# Shaping a minibinder against a Fido domain

The target is a Fido domain-containing protein, and the sequence shown may be just one domain of it.

Target sequence: MPFIFLTRPLIEQLHKMQIKRFGGSYGLRDEGSLESALARPINKARYGSDDIIELAAAYLFGLVKNHAFIDGNKRIAIVATAVFLMDNGHRIQTTDANLYSFVVAVAAGEIDEEGATHFLRDVCVPCSD

The binder is a helical miniprotein of 67 residues.

Starting design: MTREEERDEKRLEKMKRFFPEEYEEFEKSDDPELKKLLLKFFGAFQQLAGSAGDERLERAYKKFKKL

The target's site is mostly helical. One stretch presents Leu14, Met17, Arg21 and Phe22, while a nonpolar patch runs through Ile78, Val79, Ala82 and Met86, with Asp96 and Tyr100 nearby. All structures and outcomes here are computed predictions, untested by experiment.

Each candidate is made from the current lead, initially the starting design, and compared with it. Substitutions always refer to the binder.

## Helix 3 and the neighboring helix 2

True or false: relative to the current lead, L37H/K65Y would favor binding.

Prediction: False; it would strongly disfavor binding. In binder helix 3, Leu37 rests against target Gln13, Leu14 and Met17. Histidine trades the latter two for target Leu10 and hydrogen-bonds to Gln13. In helix 4, the new tyrosine keeps lysine's contact with target Phe22 and adds Arg75. Binder Gln47 also loses its hold on target Ile92. Neither substitution can be blamed individually.

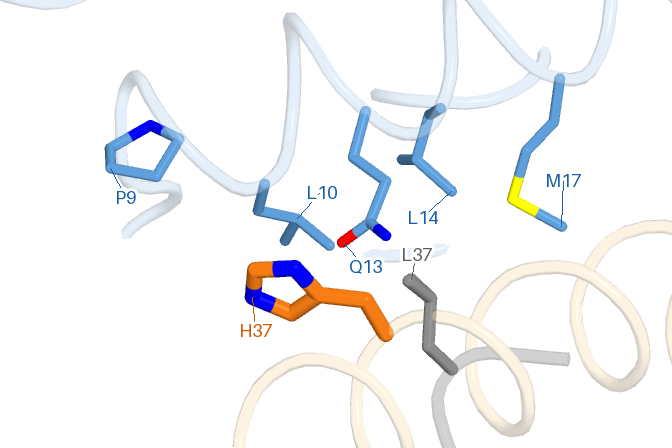
L37H near target Leu10, Gln13, Leu14 and Met17, with the old side chain gray, the new one orange and target residues blue. Throughout, dashed lines are the polar contacts of just the one model drawn; only those that persist from model to model count as bonds in the text.

Where does L38P stand relative to the current lead?

Prediction: Behind it. Proline touches target Met17, as leucine does, but binder Leu48 slips away from target Val79 and Ala82. Lacking a backbone amide hydrogen, proline probably distorts helix 3.

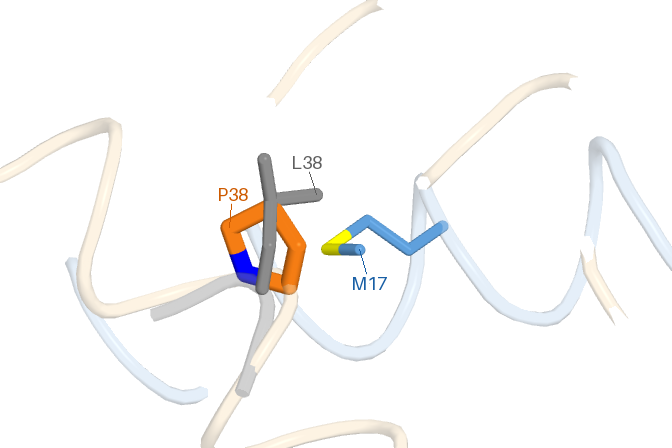
L38P beside target Met17.

Could you say whether E21D is a favorable change for binding?

Prediction: Neutral, neither favorable nor harmful. Glutamate and the shorter aspartate both form a salt bridge from binder helix 2 to target Arg21, so either length seems to serve.

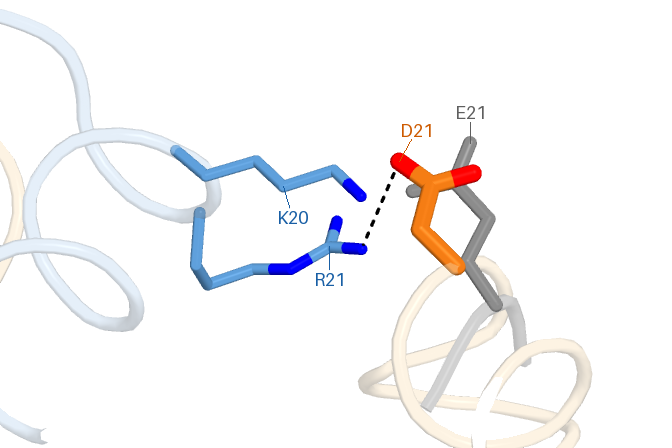
E21D beside target Lys20 and Arg21.

Is Q47M worse at binding than the current lead?

Prediction: No, it is better. From helix 3, binder Gln47 lies against target Ala82, Met86, Arg91 and Ile92 and hydrogen-bonds to the Ile92 backbone. Methionine gives up that bond but keeps the same neighbors. A flexible nonpolar chain plausibly suits this largely greasy spot better than an amide, which must shed water to enter. Q47M is carried forward as the current lead.

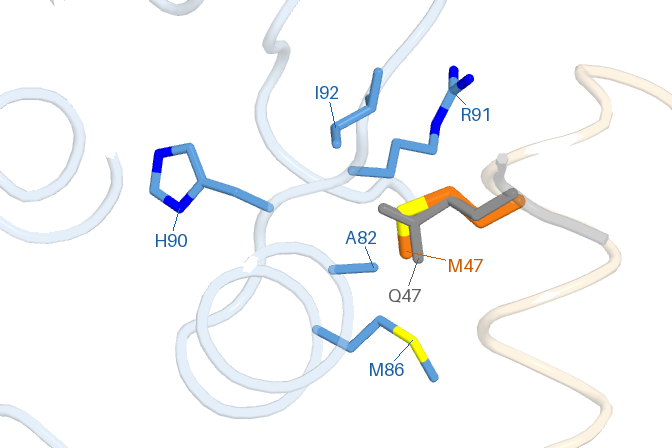
Q47M among target Ala82, Met86, Arg91 and Ile92.

True or false: L37A would improve binding over the current lead.

Prediction: False; binding would be essentially unaffected. Alanine keeps only target Gln13, letting go of Leu14 and Met17, so leucine's nonpolar reach appears dispensable. Binder Glu21 and Phe41 also lose contact with target Arg21, with no evident net cost.

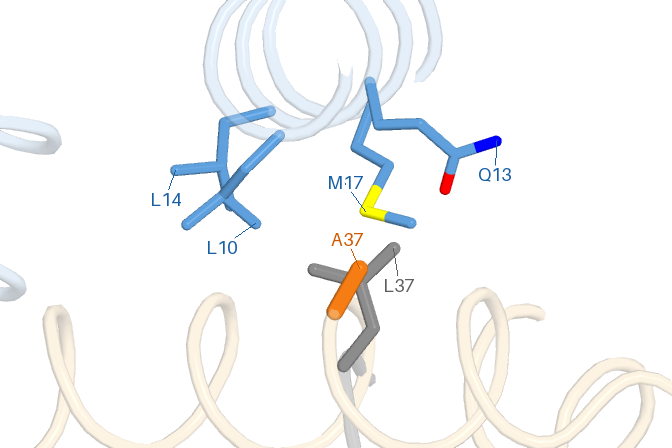
L37A near target Gln13, Leu14 and Met17.

## The nonpolar patch and its rim

Where would you place L48I relative to the current lead?

Prediction: Level with it. Isoleucine preserves leucine's contacts from helix 3 to target Ile78, Val79, Ala82 and Leu99, and adds Tyr100. The patch seems to accept either shape of a medium-sized hydrocarbon side chain. The lead keeps leucine.

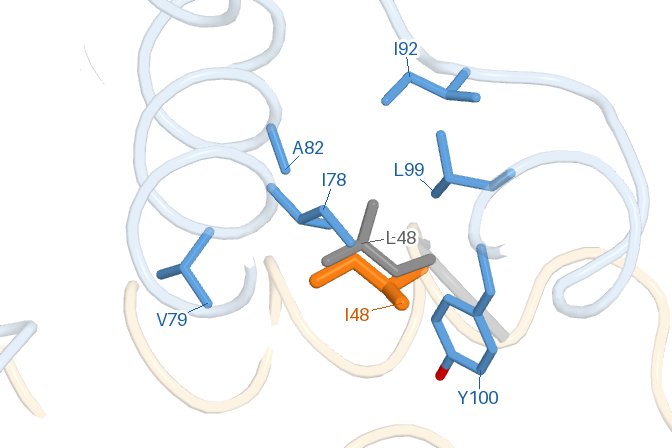
L48I against target Ile78, Val79, Ala82, Leu99 and Tyr100.

Is L67F a favorable change for binding?

Prediction: No, unfavorable. At the binder's C-terminus, Leu67 nestles against target Lys74, Arg75 and Tyr100. Phenylalanine retains these and reaches Ile78, but binder Lys63 stops packing against target Asp96. The rigid ring may nudge helix 4 out of place, a reminder that an added contact need not help.

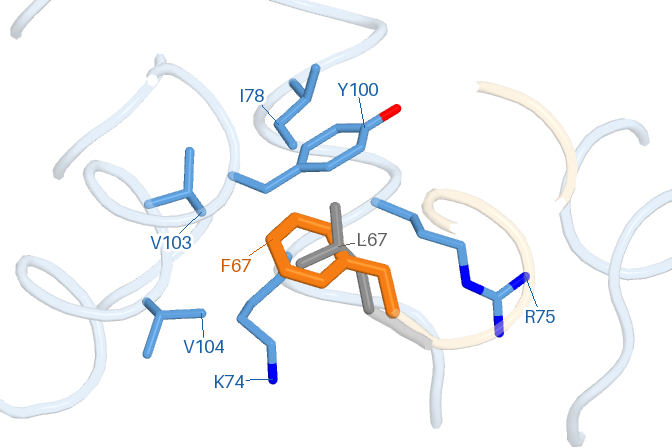
L67F among target Lys74, Arg75, Ile78 and Tyr100.

Does A49K bind worse than the current lead?

Prediction: Yes, worse. Binder Ala49, in helix 3, only grazes target Asp96. Despite its opposite charge, lysine finds no lasting partner there, and binder Leu48 loses target Val79. The longer chain may disturb how the helix sits.

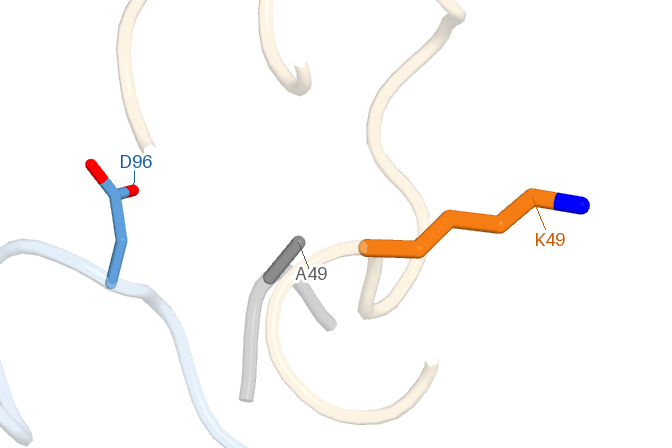
A49K near target Asp96.

True or false: A44G would favor binding relative to the current lead.

Prediction: False; it would weaken binding greatly. Binder Ala44 brushes target Val79, Ala82, Val83 and Met86. Glycine no longer reaches Val79, and neither does binder Leu48. Removing the methyl group probably leaves a gap and loosens helix 3, since glycine is a poor helix former.

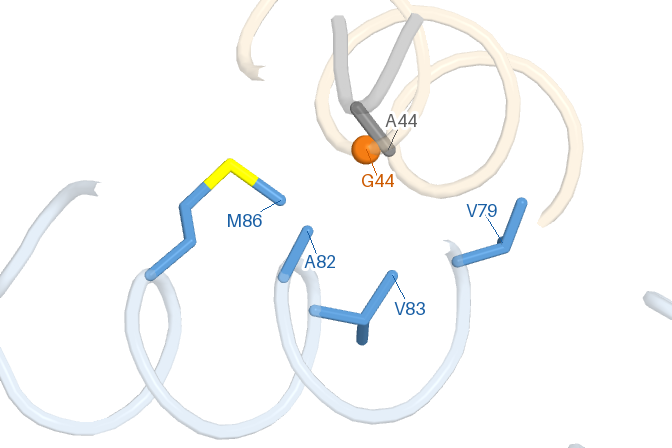
A44G facing target Val79, Ala82, Val83 and Met86.

## Around target Met17, Arg21 and Phe22

Where does Y61N/K63L stand against the current lead?

Prediction: Level with it. In helix 4, binder Tyr61 hydrogen-bonds to target Arg21 and leans on Arg21 and Phe22, which asparagine merely skims. Leucine at 63 stays against target Asp96 and Tyr100 but gives up Ala97 and lysine's salt bridge to Asp96. These polar links may be worth little, or the substitutions may offset each other.

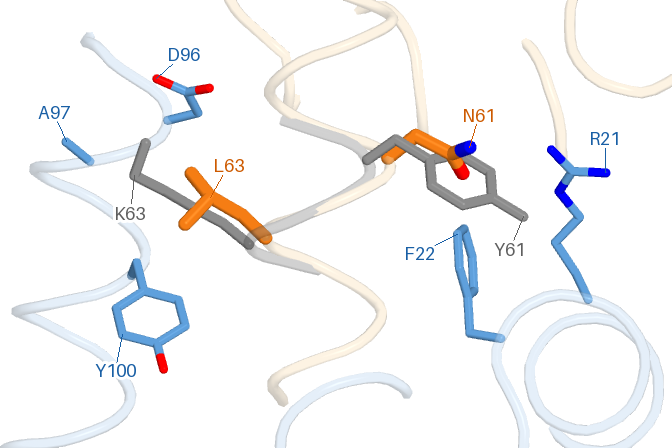
Y61N/K63L with target Arg21, Phe22, Asp96, Ala97 and Tyr100.

Would you call L37Q favorable for binding?

Prediction: Neutral. Glutamine keeps target Gln13 and exchanges Leu14 and Met17 for Leu10. Binder Glu21 and Glu22 both lose their salt bridges to target Arg21, with no evident net penalty. Together with L37A, this suggests position 37 is permissive, though the earlier histidine and tyrosine pair remains unresolved.

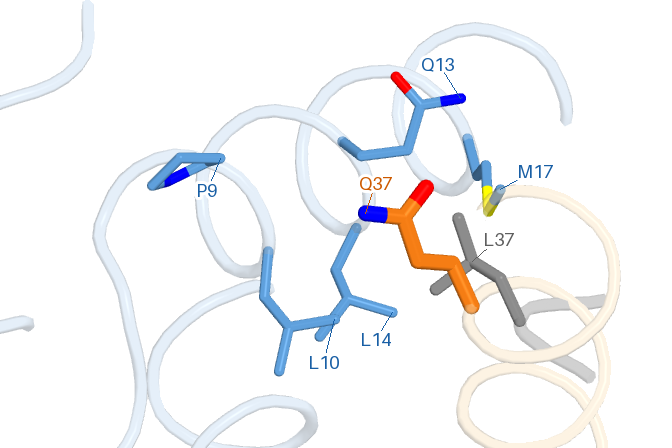
L37Q near target Leu10, Gln13, Leu14 and Met17.

Is F19L a worse binder than the current lead?

Prediction: Yes, much worse. From the loop after helix 1, binder Phe19 contacts target Arg21 and Phe22, whereas leucine reaches only Arg21. A broad aromatic face likely fits these flat side chains better and may also brace the binder. The Phe22 contact alone is an incomplete explanation, because it also disappears in no-ring-change cases such as the poorly ranked L37H/K65Y and the neutral L37A.

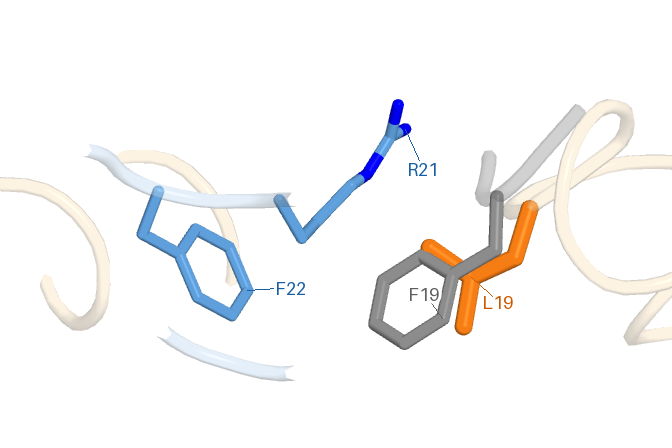
F19L beside target Arg21 and Phe22.

## Helix 4 and the turn between helices 1 and 2

True or false: F64V would favor binding over the current lead.

Prediction: False; it would disfavor binding. From helix 4, binder Phe64 spans target Phe22, Arg75, Ile78 and Val79. Valine keeps only the first two. Its short, branched side chain may underfill the space and is also less comfortable in a helix.

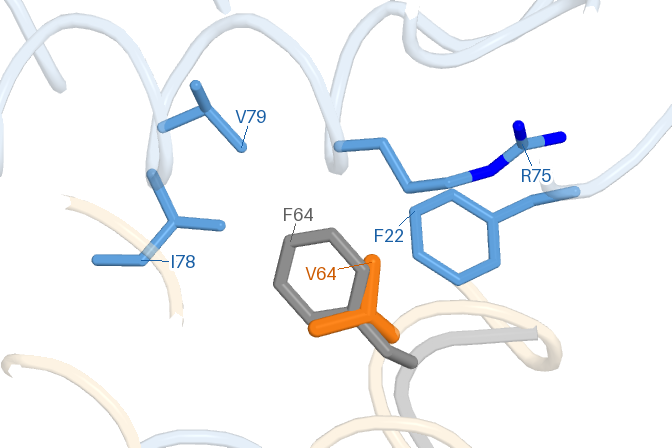
F64V near target Phe22, Arg75, Ile78 and Val79.

Where does R11N/F64M fall relative to the current lead?

Prediction: Far behind it. Neither arginine nor asparagine at position 11, in helix 1, engages the target steadily. Methionine at 64 keeps target Phe22 and Arg75, loses Ile78 and Val79, and gains a backbone hydrogen bond with Arg75. Binder Ala60 also leaves target Asp96. The two substitutions' effects cannot be separated.

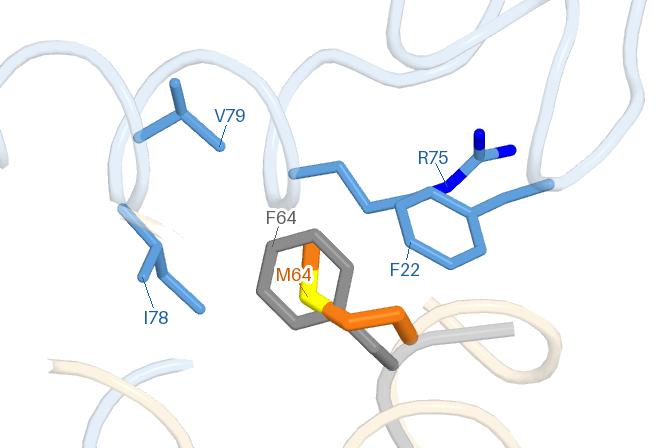
F64M near target Phe22, Arg75, Ile78 and Val79.

Could you say whether F18L/F64M is favorable for binding?

Prediction: No, strongly unfavorable. Binder Phe18, in helix 1, lightly touches target Arg21, and leucine has no persistent contact. Methionine makes the same exchange as before, and binder Ala60 again leaves target Asp96. Phe18 might support the binder's own fold, but its share of the loss is unknown.

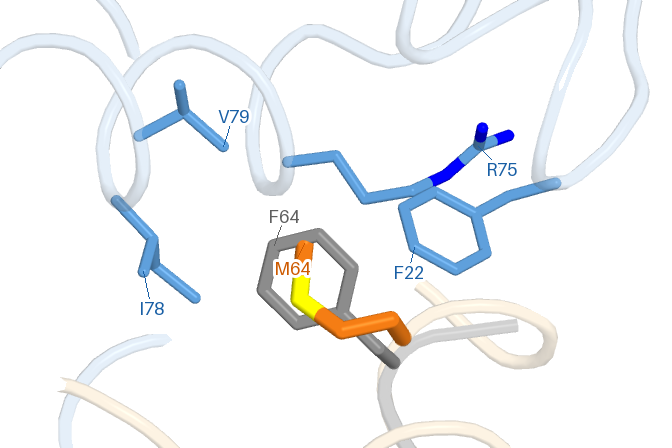
F64M with target Phe22, Arg75, Ile78 and Val79.

Is P20Q worse at binding than the current lead?

Prediction: Yes, far worse. Binder Pro20, at the start of helix 2, has only a glancing contact with target Arg21. With glutamine, no reliable bound arrangement emerges, so the new contacts cannot be read. Proline may fix the turn that positions binder Phe19.

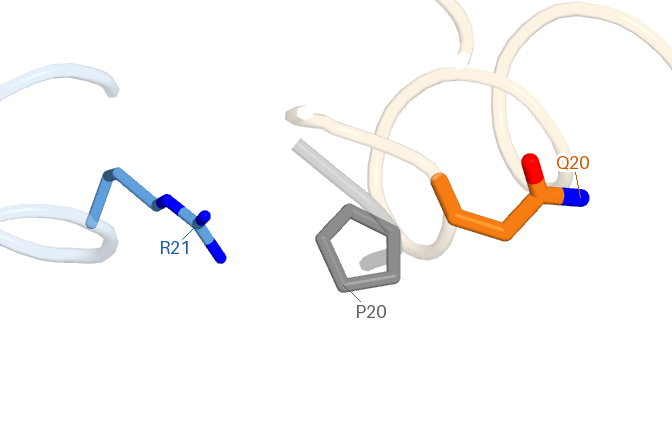
P20Q near target Arg21.

True or false: relative to the current lead, F64M/K66A would favor binding.

Prediction: True. Methionine again contacts target Phe22 and Arg75, with the backbone hydrogen bond to Arg75. Further along helix 4, alanine settles against target Tyr100, which lysine hardly touches, and binder Leu67 gains target Val103. A small, helix-friendly residue may let this end sit closer. Since F64M also appears in two much poorer candidates and neither substitution is tried alone, the credit belongs to the pair, which is carried forward.

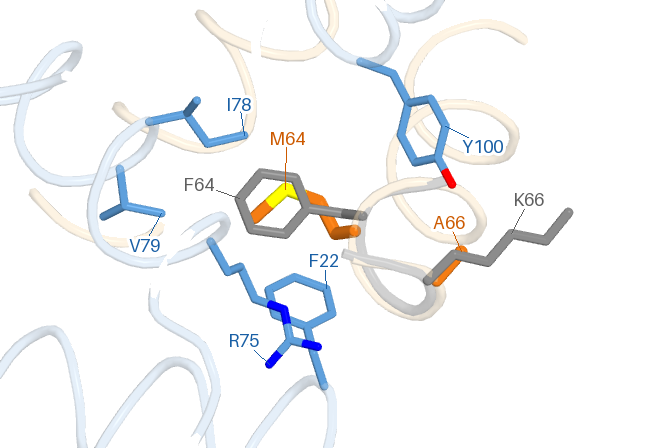
F64M/K66A with target Phe22, Arg75, Ile78, Val79 and Tyr100.

## What this target wants

The best design overall is Q47M/F64M/K66A. It has a confidently modelled interface and is predicted to bind far better than the starting design.

Final design: MTREEERDEKRLEKMKRFFPEEYEEFEKSDDPELKKLLLKFFGAFQMLAGSAGDERLERAYKKMKAL

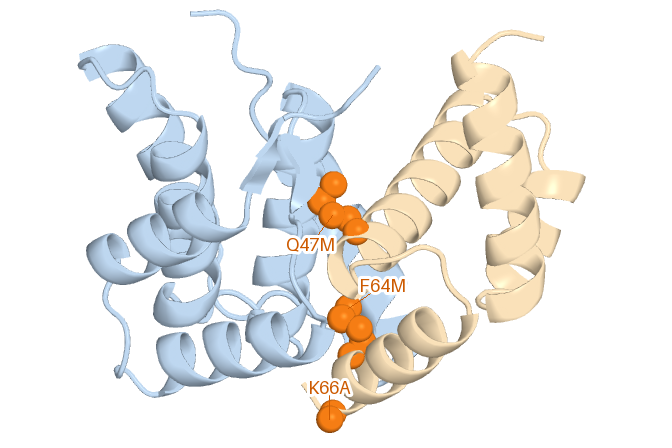
The final complex, with the target pale blue, the binder pale orange and side chains that differ from the start as orange spheres.

The predictions favor an intact binder helix 3 laid across the target's nonpolar patch: alanine at 44, methionine at 47, and leucine or isoleucine at 48. Binder Phe41 lies against target Leu14, Met17 and Gln18, though it is never varied. Beside target Arg21 and Phe22, the predictions favor the binder's aromatic Phe19 followed by Pro20.

In helix 4, they favor binder Met64 paired with Ala66, which meets target Tyr100, and then leucine at 67. With lysine at 66, phenylalanine is the best supported choice at 64. Binder position 37 accepts alanine or glutamine, position 21 accepts either acid, and the salt bridges to target Arg21 appear negotiable.

The predictions argue against proline at 38, glycine at 44, lysine at 49, valine at 64, phenylalanine at 67, leucine at 19 and glutamine at 20, as well as the pairs L37H/K65Y, R11N/F64M and F18L/F64M. Even binder residues that scarcely touch the target deserve care, probably because they hold the binding surface in shape.